# Side-chain substitutions in an antibody Fv against a DUF4333 protein

The site on this DUF4333 domain-containing protein from Mycobacteriaceae poses a problem of mixed chemistry. Charged side chains lie among small hydrophobic patches and exposed backbone, so a binder must cover nonpolar surface while compensating the polar groups that it takes out of water. All structures described here, and every gain, loss and neutral effect, are computed rather than measured.

Target sequence: MMRVRVGAAVLMGLVALSPAACSSKTTVKSDDAAKQVVKLVSDQNKFTPTDVKCPSDVEATKGAQFDCHFTGPRKVQYVAHMKIVKVDGERITCDIKVEKAP

Starting antibody Fv: VH: EVQLVQSGAEVKKPGASVKVSCKASGYTLIDYAIHWVRQAPGQGLEWIGGISLELELVFYRRKFQGRVTMTADTSTSTVYMELSSLRSEDTAVYYCARTLDDDYIFAYWGQGTLVTVSS VL: DVQVTQSPSSLSASVGDRVTITCRSSESLEDDDRPSGLSWYLHKPGKAPQLLIYEASTLQSGVPDRFSGSGSGTDFTLTISSLQPEDFATYYCQQYFFLPPTFGQGTKVEIK

Here is the predicted structure of the unmutated complex.
Amino acid sequence: MMRVRVGAAVLMGLVALSPAACSSKTTVKSDDAAKQVVKLVSDQNKFTPTDVKCPSDVEATKGAQFDCHFTGPRKVQYVAHMKIVKVDGERITCDIKVEKAP
Amino acid sequence: EVQLVQSGAEVKKPGASVKVSCKASGYTLIDYAIHWVRQAPGQGLEWIGGISLELELVFYRRKFQGRVTMTADTSTSTVYMELSSLRSEDTAVYYCARTLDDDYIFAYWGQGTLVTVSS
Amino acid sequence: DVQVTQSPSSLSASVGDRVTITCRSSESLEDDDRPSGLSWYLHKPGKAPQLLIYEASTLQSGVPDRFSGSGSGTDFTLTISSLQPEDFATYYCQQYFFLPPTFGQGTKVEIK
């Protein structure tokens, strides 16, 4: 229970559905998630991150959470906390919360 | 006490730009995002975007992307919103607001700035 | 964008009346990890909006306890248990569960 300064605003992004390595599983394509983080940041700011890293094999289900990492201006490290809030066919809607990494 | 004090009313012609200021006091500016919300005459409230100084990032509503710029001057504890290519439908009262936390709950508001766009 | 729609658009009431305003979201505003992302504001002409309720039911500091919020999922309610002269205003719900945050169209509460 903390109302301490947490300098993050929630960003919502759209992530394309990744082809499954197995026909019974649908996963988030890590490259597509990374591209969406790049697009979201670069569309709003005069900075284009070049090193976005997202985990592979994230199951594309409502409630799934994963972290992407990227380097921002002045080499500040960021984490984008992603949460899948809706899966609608091949469209995945993610809630994004960004904070500075340690 | 948290206070947000905005610049005065503006009258602009279509195609011009307006820059509204929001001076913050009573807290550390970098610790909370500042957002902008507007209300056109006879209309409801509409979120425009926000700026996080701690993150050094901005967040714009899609319909304003390309026309809105949000900046800050930490030495004067002031945040700015600039809206370009003004149209008559941009006539509104513009509010700056500070969040309660790292959310979109707007607990503290400026007094509002009327921007009138008319030929 | 997630839509929130208020009902009624306006109402007339007397001091002392119980007033109920509803807000319906086009998408559910809750999940297992987060509280309901819905707030309520009071707005009077010429003044800044005032936060009343957040997280559907949490009363903001300094707001009188005659205001209460309830609901979950897609259906939410603001209740004023005994309307006071200072409560004649326009009320807005706002969802902040999804980006962009969006406001209802407003409910004008007028003196009868």

Residues are numbered sequentially along each chain. In the starting model, heavy-chain CDR-H2 meets target N45, R74, Y78 and K100, while light-chain CDR-L1 faces target K83 and D95. Each variant is made from, and compared with, the best design so far, called the baseline.

## 1. Heavy-chain D31W

Heavy-chain D31, in CDR-H1, only grazes target R5. Replacing it with tryptophan is predicted to be tolerated, without clear benefit, and the baseline stays. The pose shifts, and the new residue lies against target M2 and R5, hydrogen bonding to R5 through its backbone. Added contact evidently need not improve a design.

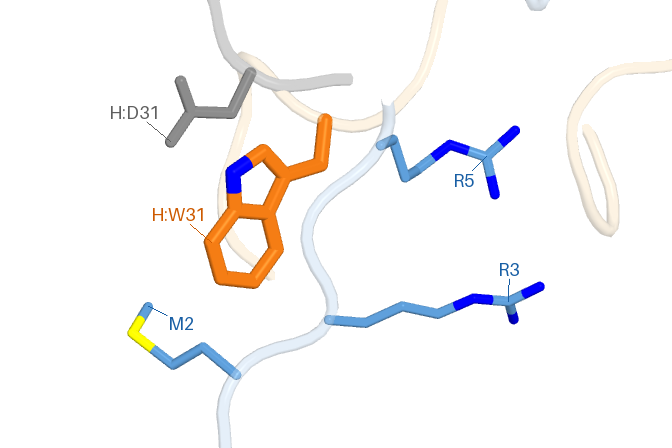
Heavy-chain D31W beside target M2, R3 and R5, with the old side chain gray, the new one orange and target residues blue. Dashes in these pictures mark polar contacts in a single prediction; only those that persist from model to model count as bonds in the text.

## 2. Light-chain D33Y

Tyrosine replaces light-chain D33, a CDR-L1 residue that forms a salt bridge with target K83 and a hydrogen bond with target Q65. Predicted binding is stronger, and D33Y enters the baseline. In a shifted pose, the tyrosine rests against target K62, G63, K83 and V85 and hydrogen bonds to the G63 backbone. The ring probably suits the nonpolar surface offered by the valine and the lysine stems, although new heavy-chain contacts may contribute.

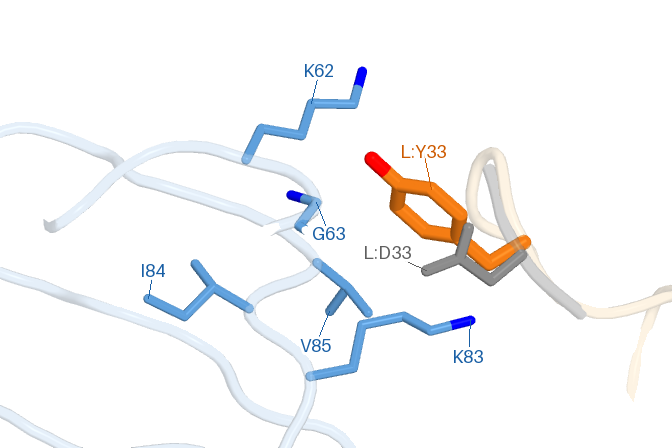
Light-chain D33Y with target K62, G63, K83, I84 and V85, the old binder superimposed on the new pose.

## 3. Heavy-chain I30L and light-chain D31F

Leucine replaces heavy-chain I30, which has no lasting target contact, and phenylalanine replaces light-chain D31, which touches target V85. Predicted affinity is essentially unchanged, and neither substitution is kept. The leucine stays unengaged, while the phenylalanine reaches target V85, K86 and T93. Light-chain Y33 loses its hydrogen bond, which may offset the added packing.

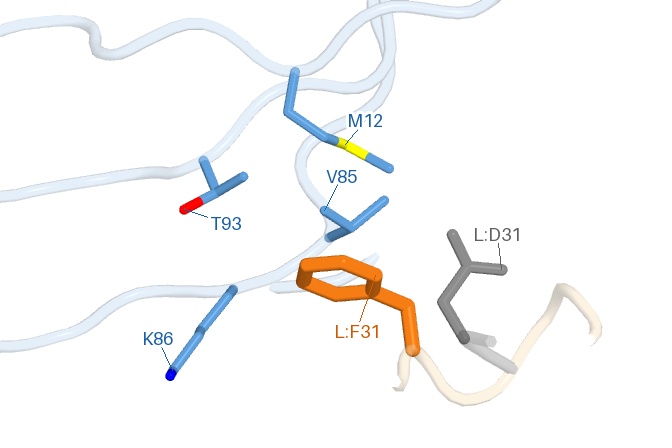
Light-chain D31F near target M12, V85, K86 and T93.

## 4. Heavy-chain V58E

Heavy-chain V58, in CDR-H2, contacts target N45 through a backbone hydrogen bond. Glutamate here gives a predicted gain and is carried forward. It keeps that bond and adds a salt bridge to target R74, while heavy-chain V68 and T69 gain hydrogen bonds to target K46. A negative charge likely complements this basic part of the target.

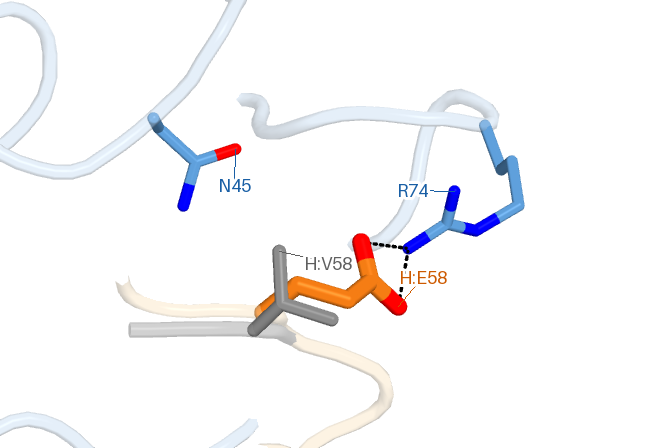
Heavy-chain V58E beside target N45 and R74.

## 5. Heavy-chain L55N and light-chain Y33Q

Asparagine replaces heavy-chain L55, a CDR-H2 residue nestled against target V6, A8 and E99. Glutamine replaces light-chain Y33, which covers target K62, K83 and V85. The modelled interaction gets much weaker, and the baseline stands. Of those partners, the asparagine retains only E99, though it also bonds to the target K100 backbone, and the glutamine retains only K83. Both give up nonpolar contact, so either could be responsible.

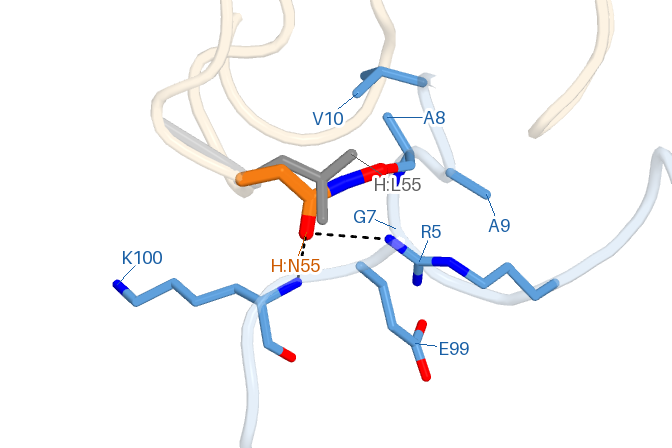
Heavy-chain L55N among target R5, G7, A8, A9, V10, E99 and K100.

## 6. Light-chain D31S and D32T

Light-chain D31 touches target V85 and lies near the like-charged target D95, while light-chain D32 pairs with target K62. Changing them to serine and threonine brings a large predicted loss, so both are discarded. The serine hardly reaches V85, and the threonine offers K62 only a hydrogen bond. The lost salt bridge is a plausible cause, but this variant does not isolate it.

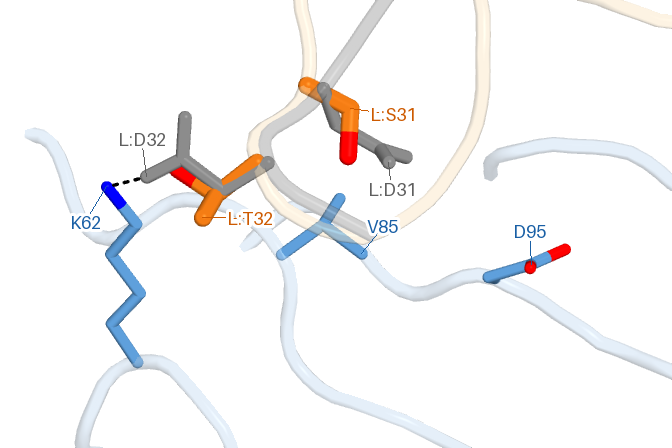
Light-chain D31S and D32T with target K62, V85 and D95.

## 7. Heavy-chain S52T

Heavy-chain S52, in CDR-H2, lightly brushes target V6, G7 and A8. With threonine in its place, predicted affinity decreases sharply, and serine is retained. The threonine contacts target A9, and salt bridges elsewhere disappear, from heavy-chain R62 to target D43 and from heavy-chain D102 to target R3. The extra methyl group may displace the neighbouring target segment.

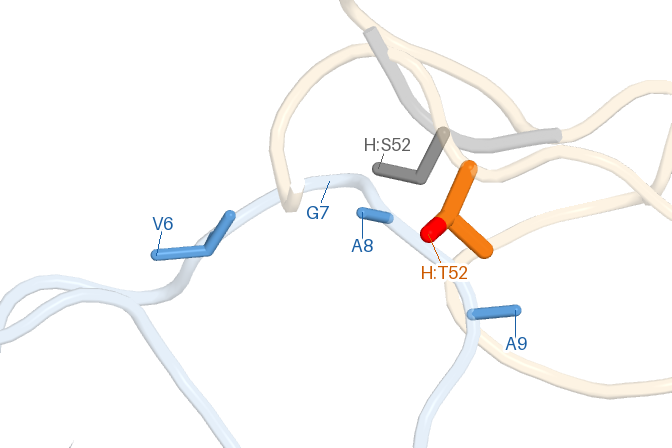
Heavy-chain S52T alongside target V6, G7, A8 and A9.

## 8. Heavy-chain D101Y and light-chain Y33G

Tyrosine replaces heavy-chain D101, the CDR-H3 salt-bridge partner of target R5, and glycine replaces light-chain Y33 over target K62, K83 and V85. The combination is predicted to be severely damaging and is dropped. The new tyrosine leans on target R3, and the glycine makes no stable contact. Losing the charge pair, the light-chain ring or both could explain the result.

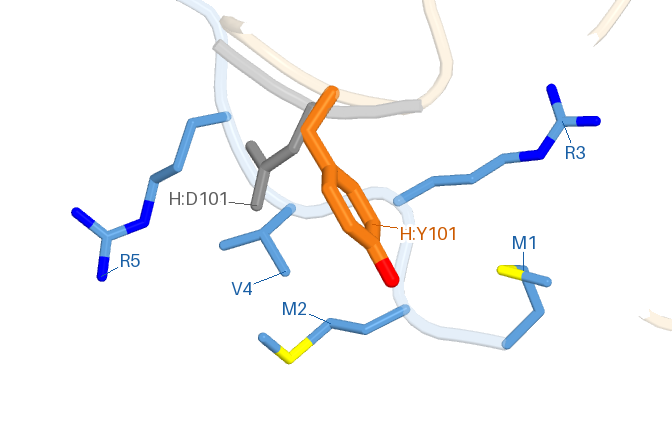
Heavy-chain D101Y beside target M1 through R5.

## 9. Heavy-chain E54D

Heavy-chain E54, in CDR-H2, touches target V6 and hydrogen bonds to target G7 and K100. Shortening it to aspartate leaves predicted binding about the same, and the baseline is unchanged. Only the bond from its own backbone to K100 survives, which suggests that the glutamate side-chain contacts contribute little.

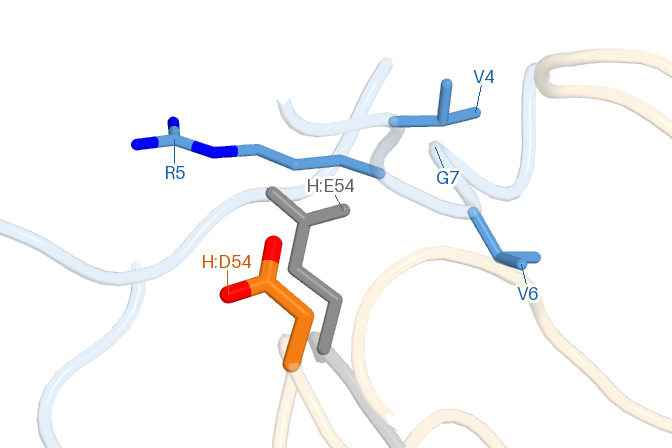
Heavy-chain E54D near target V4, R5, V6 and G7.

## 10. Heavy-chain E58N and light-chain R34K

Heavy-chain E58, paired with target R74, becomes asparagine, and light-chain R34, paired with target D95, becomes lysine. Predicted binding is weaker, and neither substitution is adopted. The asparagine holds the backbone bond to target N45 but loses the salt bridge, whereas the lysine keeps its salt bridge but loses packing against D95. Either the missing negative charge or the looser fit may be at fault.

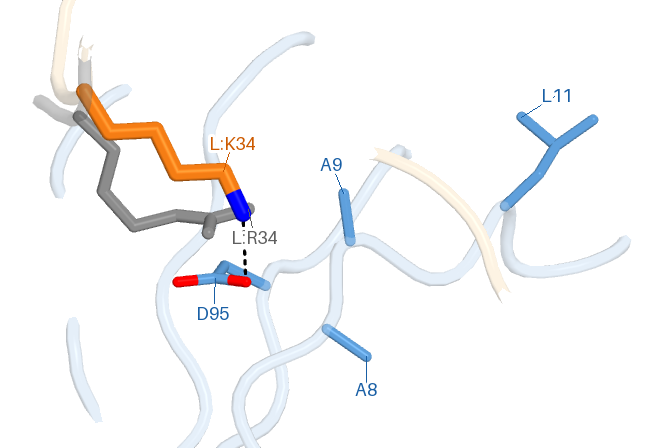
Light-chain R34K with target A8, A9, L11 and D95.

## 11. Heavy-chain E54D and light-chain D31N

Heavy-chain E54, which contacts target V6, G7 and K100, again becomes aspartate. Asparagine also replaces light-chain D31, beside target V85 and D95. Predicted affinity increases, and both substitutions join the baseline. The aspartate keeps only its backbone bond to K100, while the asparagine stays against V85 and hydrogen bonds to D95. Since E54D alone is neutral, D31N probably supplies the gain by turning a repulsion between acids into a favorable polar contact.

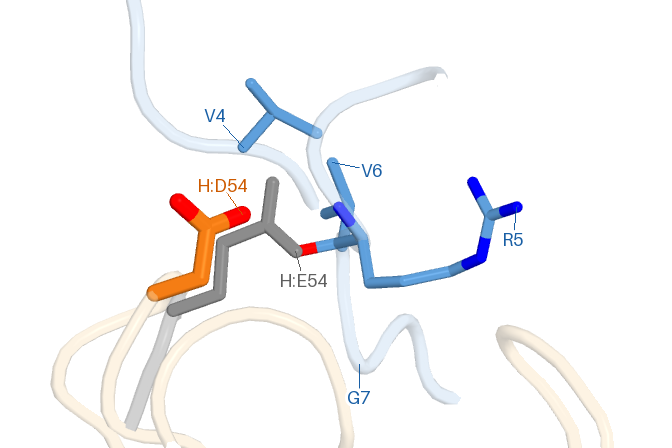
Heavy-chain E54D alongside target V4 through G7.

## 12. Light-chain D32L

Leucine replaces light-chain D32, which lies against target K62 and forms a salt bridge with it. The result is a large predicted loss, and aspartate stays. Leucine still touches K62 but cannot pair with its charge, and light-chain Y33 loses contact with that lysine. As in variant 6, the position appears to need its acid.

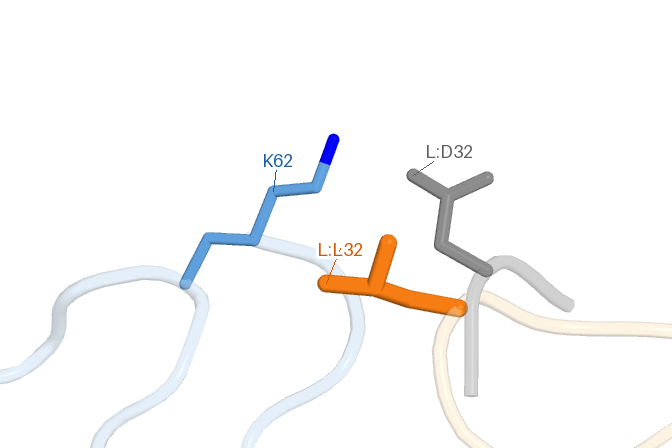
Light-chain D32L next to target K62.

## 13. Heavy-chain E58P

Heavy-chain E58 bonds to target N45 through its backbone and to target R74 through its side chain. With proline there, the modelled interaction gets far weaker, and the variant is set aside. The complex cannot be modelled reliably, so no new contacts can be assigned. Proline lacks both a charge and a backbone NH, and it may also distort CDR-H2.

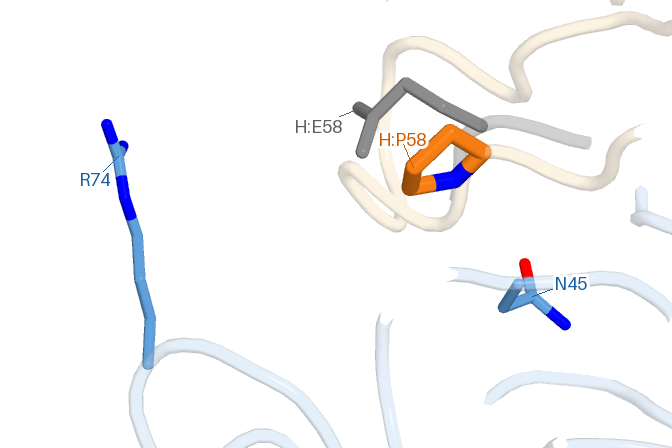
Heavy-chain E58P with target N45 and R74.

## 14. Light-chain Y33M

Light-chain Y33 spans target K62, K83 and V85 and bonds to the backbone of target G63. Methionine is predicted to be highly damaging here, so the baseline keeps tyrosine. Only the V85 contact remains, and light-chain N31 loses its bond to target D95. A flexible hydrophobic chain seems unable to stand in for the broad, hydroxyl-bearing ring.

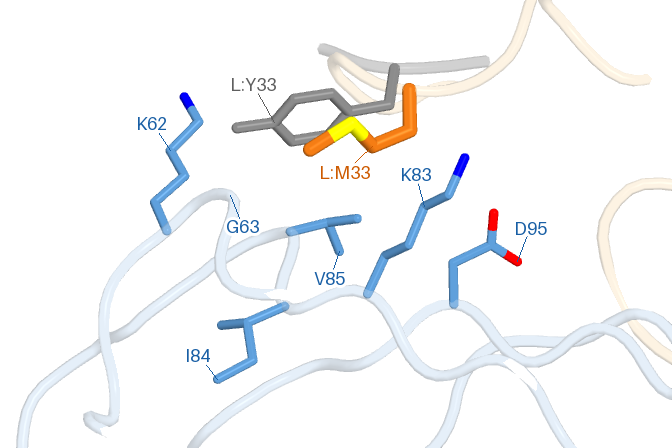
Light-chain Y33M among target K62, G63, K83, I84, V85 and D95.

## 15. Heavy-chain E58T

Threonine replaces heavy-chain E58, the partner of target N45 and R74. Predicted binding is much weaker, and the substitution is rejected. The backbone bond to N45 persists, but R74 now pairs with heavy-chain E56, which loses its backbone bond to target Y78. Removing the negative charge may unsettle the surrounding polar network.

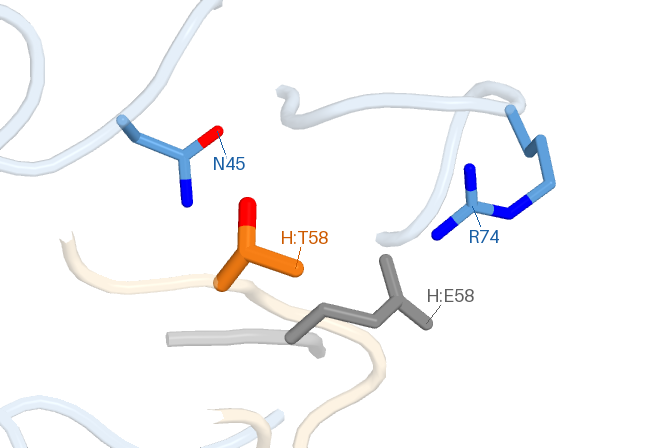
Heavy-chain E58T near target N45 and R74.

## 16. Heavy-chain E58D

Aspartate shortens heavy-chain E58, the acid that reaches target R74. The substitution is predicted to be tolerated, with no clear advantage, so glutamate remains. The aspartate keeps the backbone bond to target N45 but forms no salt bridge. Given the poorer results with uncharged residues, negative charge in this region seems to matter more than direct pairing with R74.

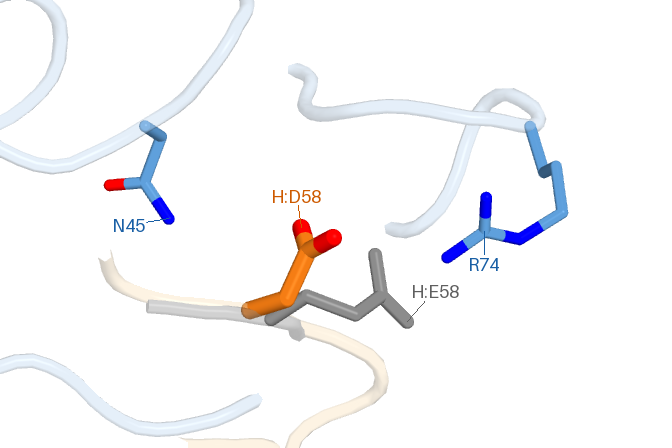
Heavy-chain E58D beside target N45 and R74.

## 17. Light-chain N31E and Y33F

Glutamate replaces light-chain N31, which hydrogen bonds to target D95, and phenylalanine replaces light-chain Y33, which hydrogen bonds to target G63. Predicted affinity decreases steeply, and the baseline holds. Both new residues keep their packing, but both hydrogen bonds vanish. The return of an acid near D95 and the missing hydroxyl are each plausible causes that cannot be separated here.

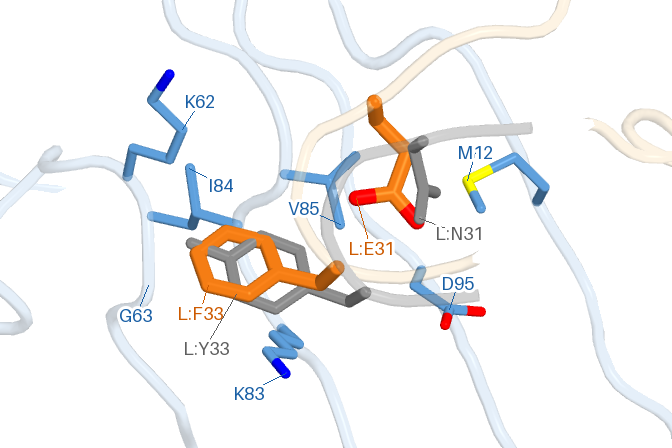
Light-chain N31E and Y33F with target M12, K62, G63, K83, I84, V85 and D95.

## 18. Light-chain Y33Q

Glutamine, now as a lone substitution, replaces light-chain Y33 at target K62, G63, K83 and V85. A large predicted loss follows, and tyrosine is retained. The glutamine touches and hydrogen bonds to K83 but leaves the rest of the patch uncovered. This substitution may therefore account for much of the loss in variant 5, leaving the effect of heavy-chain L55N unresolved.

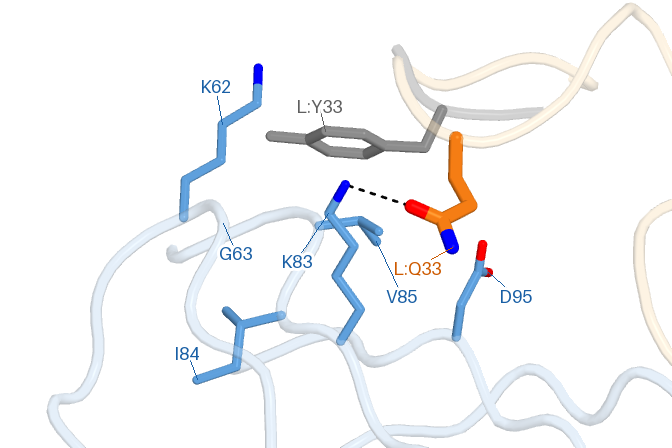
Light-chain Y33Q among target K62, G63, K83, I84, V85 and D95.

## The final design and what the target favors

The best design is variant 11, which carries heavy-chain E54D and V58E with light-chain D31N and D33Y. Its predicted binding is much stronger than that of the starting Fv, and its interface is modelled with confidence.

Final sequence: VH: EVQLVQSGAEVKKPGASVKVSCKASGYTLIDYAIHWVRQAPGQGLEWIGGISLDLELEFYRRKFQGRVTMTADTSTSTVYMELSSLRSEDTAVYYCARTLDDDYIFAYWGQGTLVTVSS VL: DVQVTQSPSSLSASVGDRVTITCRSSESLENDYRPSGLSWYLHKPGKAPQLLIYEASTLQSGVPDRFSGSGSGTDFTLTISSLQPEDFATYYCQQYFFLPPTFGQGTKVEIK

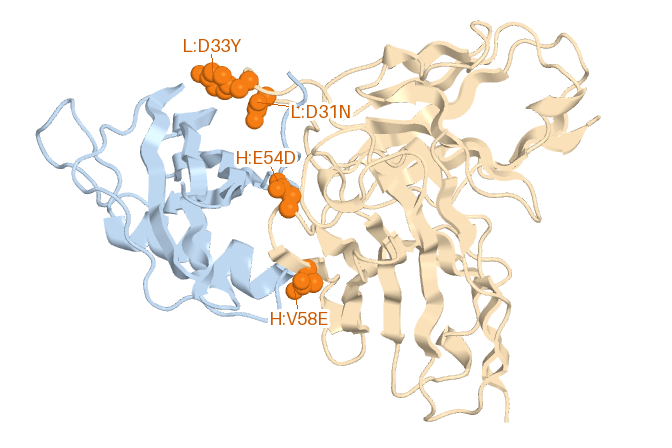
The whole final complex, with the target pale blue, the binder pale orange and side chains that differ from the start as orange spheres.

In the light chain, the predictions favor a closely matched CDR-L1. Position 33 does best with tyrosine, which covers target K62, K83 and V85 and bonds to the G63 backbone. Position 32 favors an acid facing target K62, and position 31 a neutral hydrogen-bond donor beside target D95. Light-chain R34 also pairs with D95, though its contribution is not isolated.

In the heavy chain, the predictions favor an acid at position 58, near target R74, and the small serine at position 52, while position 54 accepts either acid. Backbone hydrogen bonds from CDR-H2 and the adjoining framework run along target Q44, N45, K46, R74, Y78 and K100. Heavy-chain L55, against target A8, and heavy-chain D101, paired with target R5, are reasonable to preserve, although neither is tested alone.

The predictions argue against stripping the charge from heavy-chain position 58 or light-chain position 32, adding a branch at heavy-chain position 52, or exchanging light-chain Y33 for a flexible side chain. Large aromatics at position 31 of either chain bring no evident benefit. Overall, they favor matching local charge and hydrogen bonding over simply touching more of the target.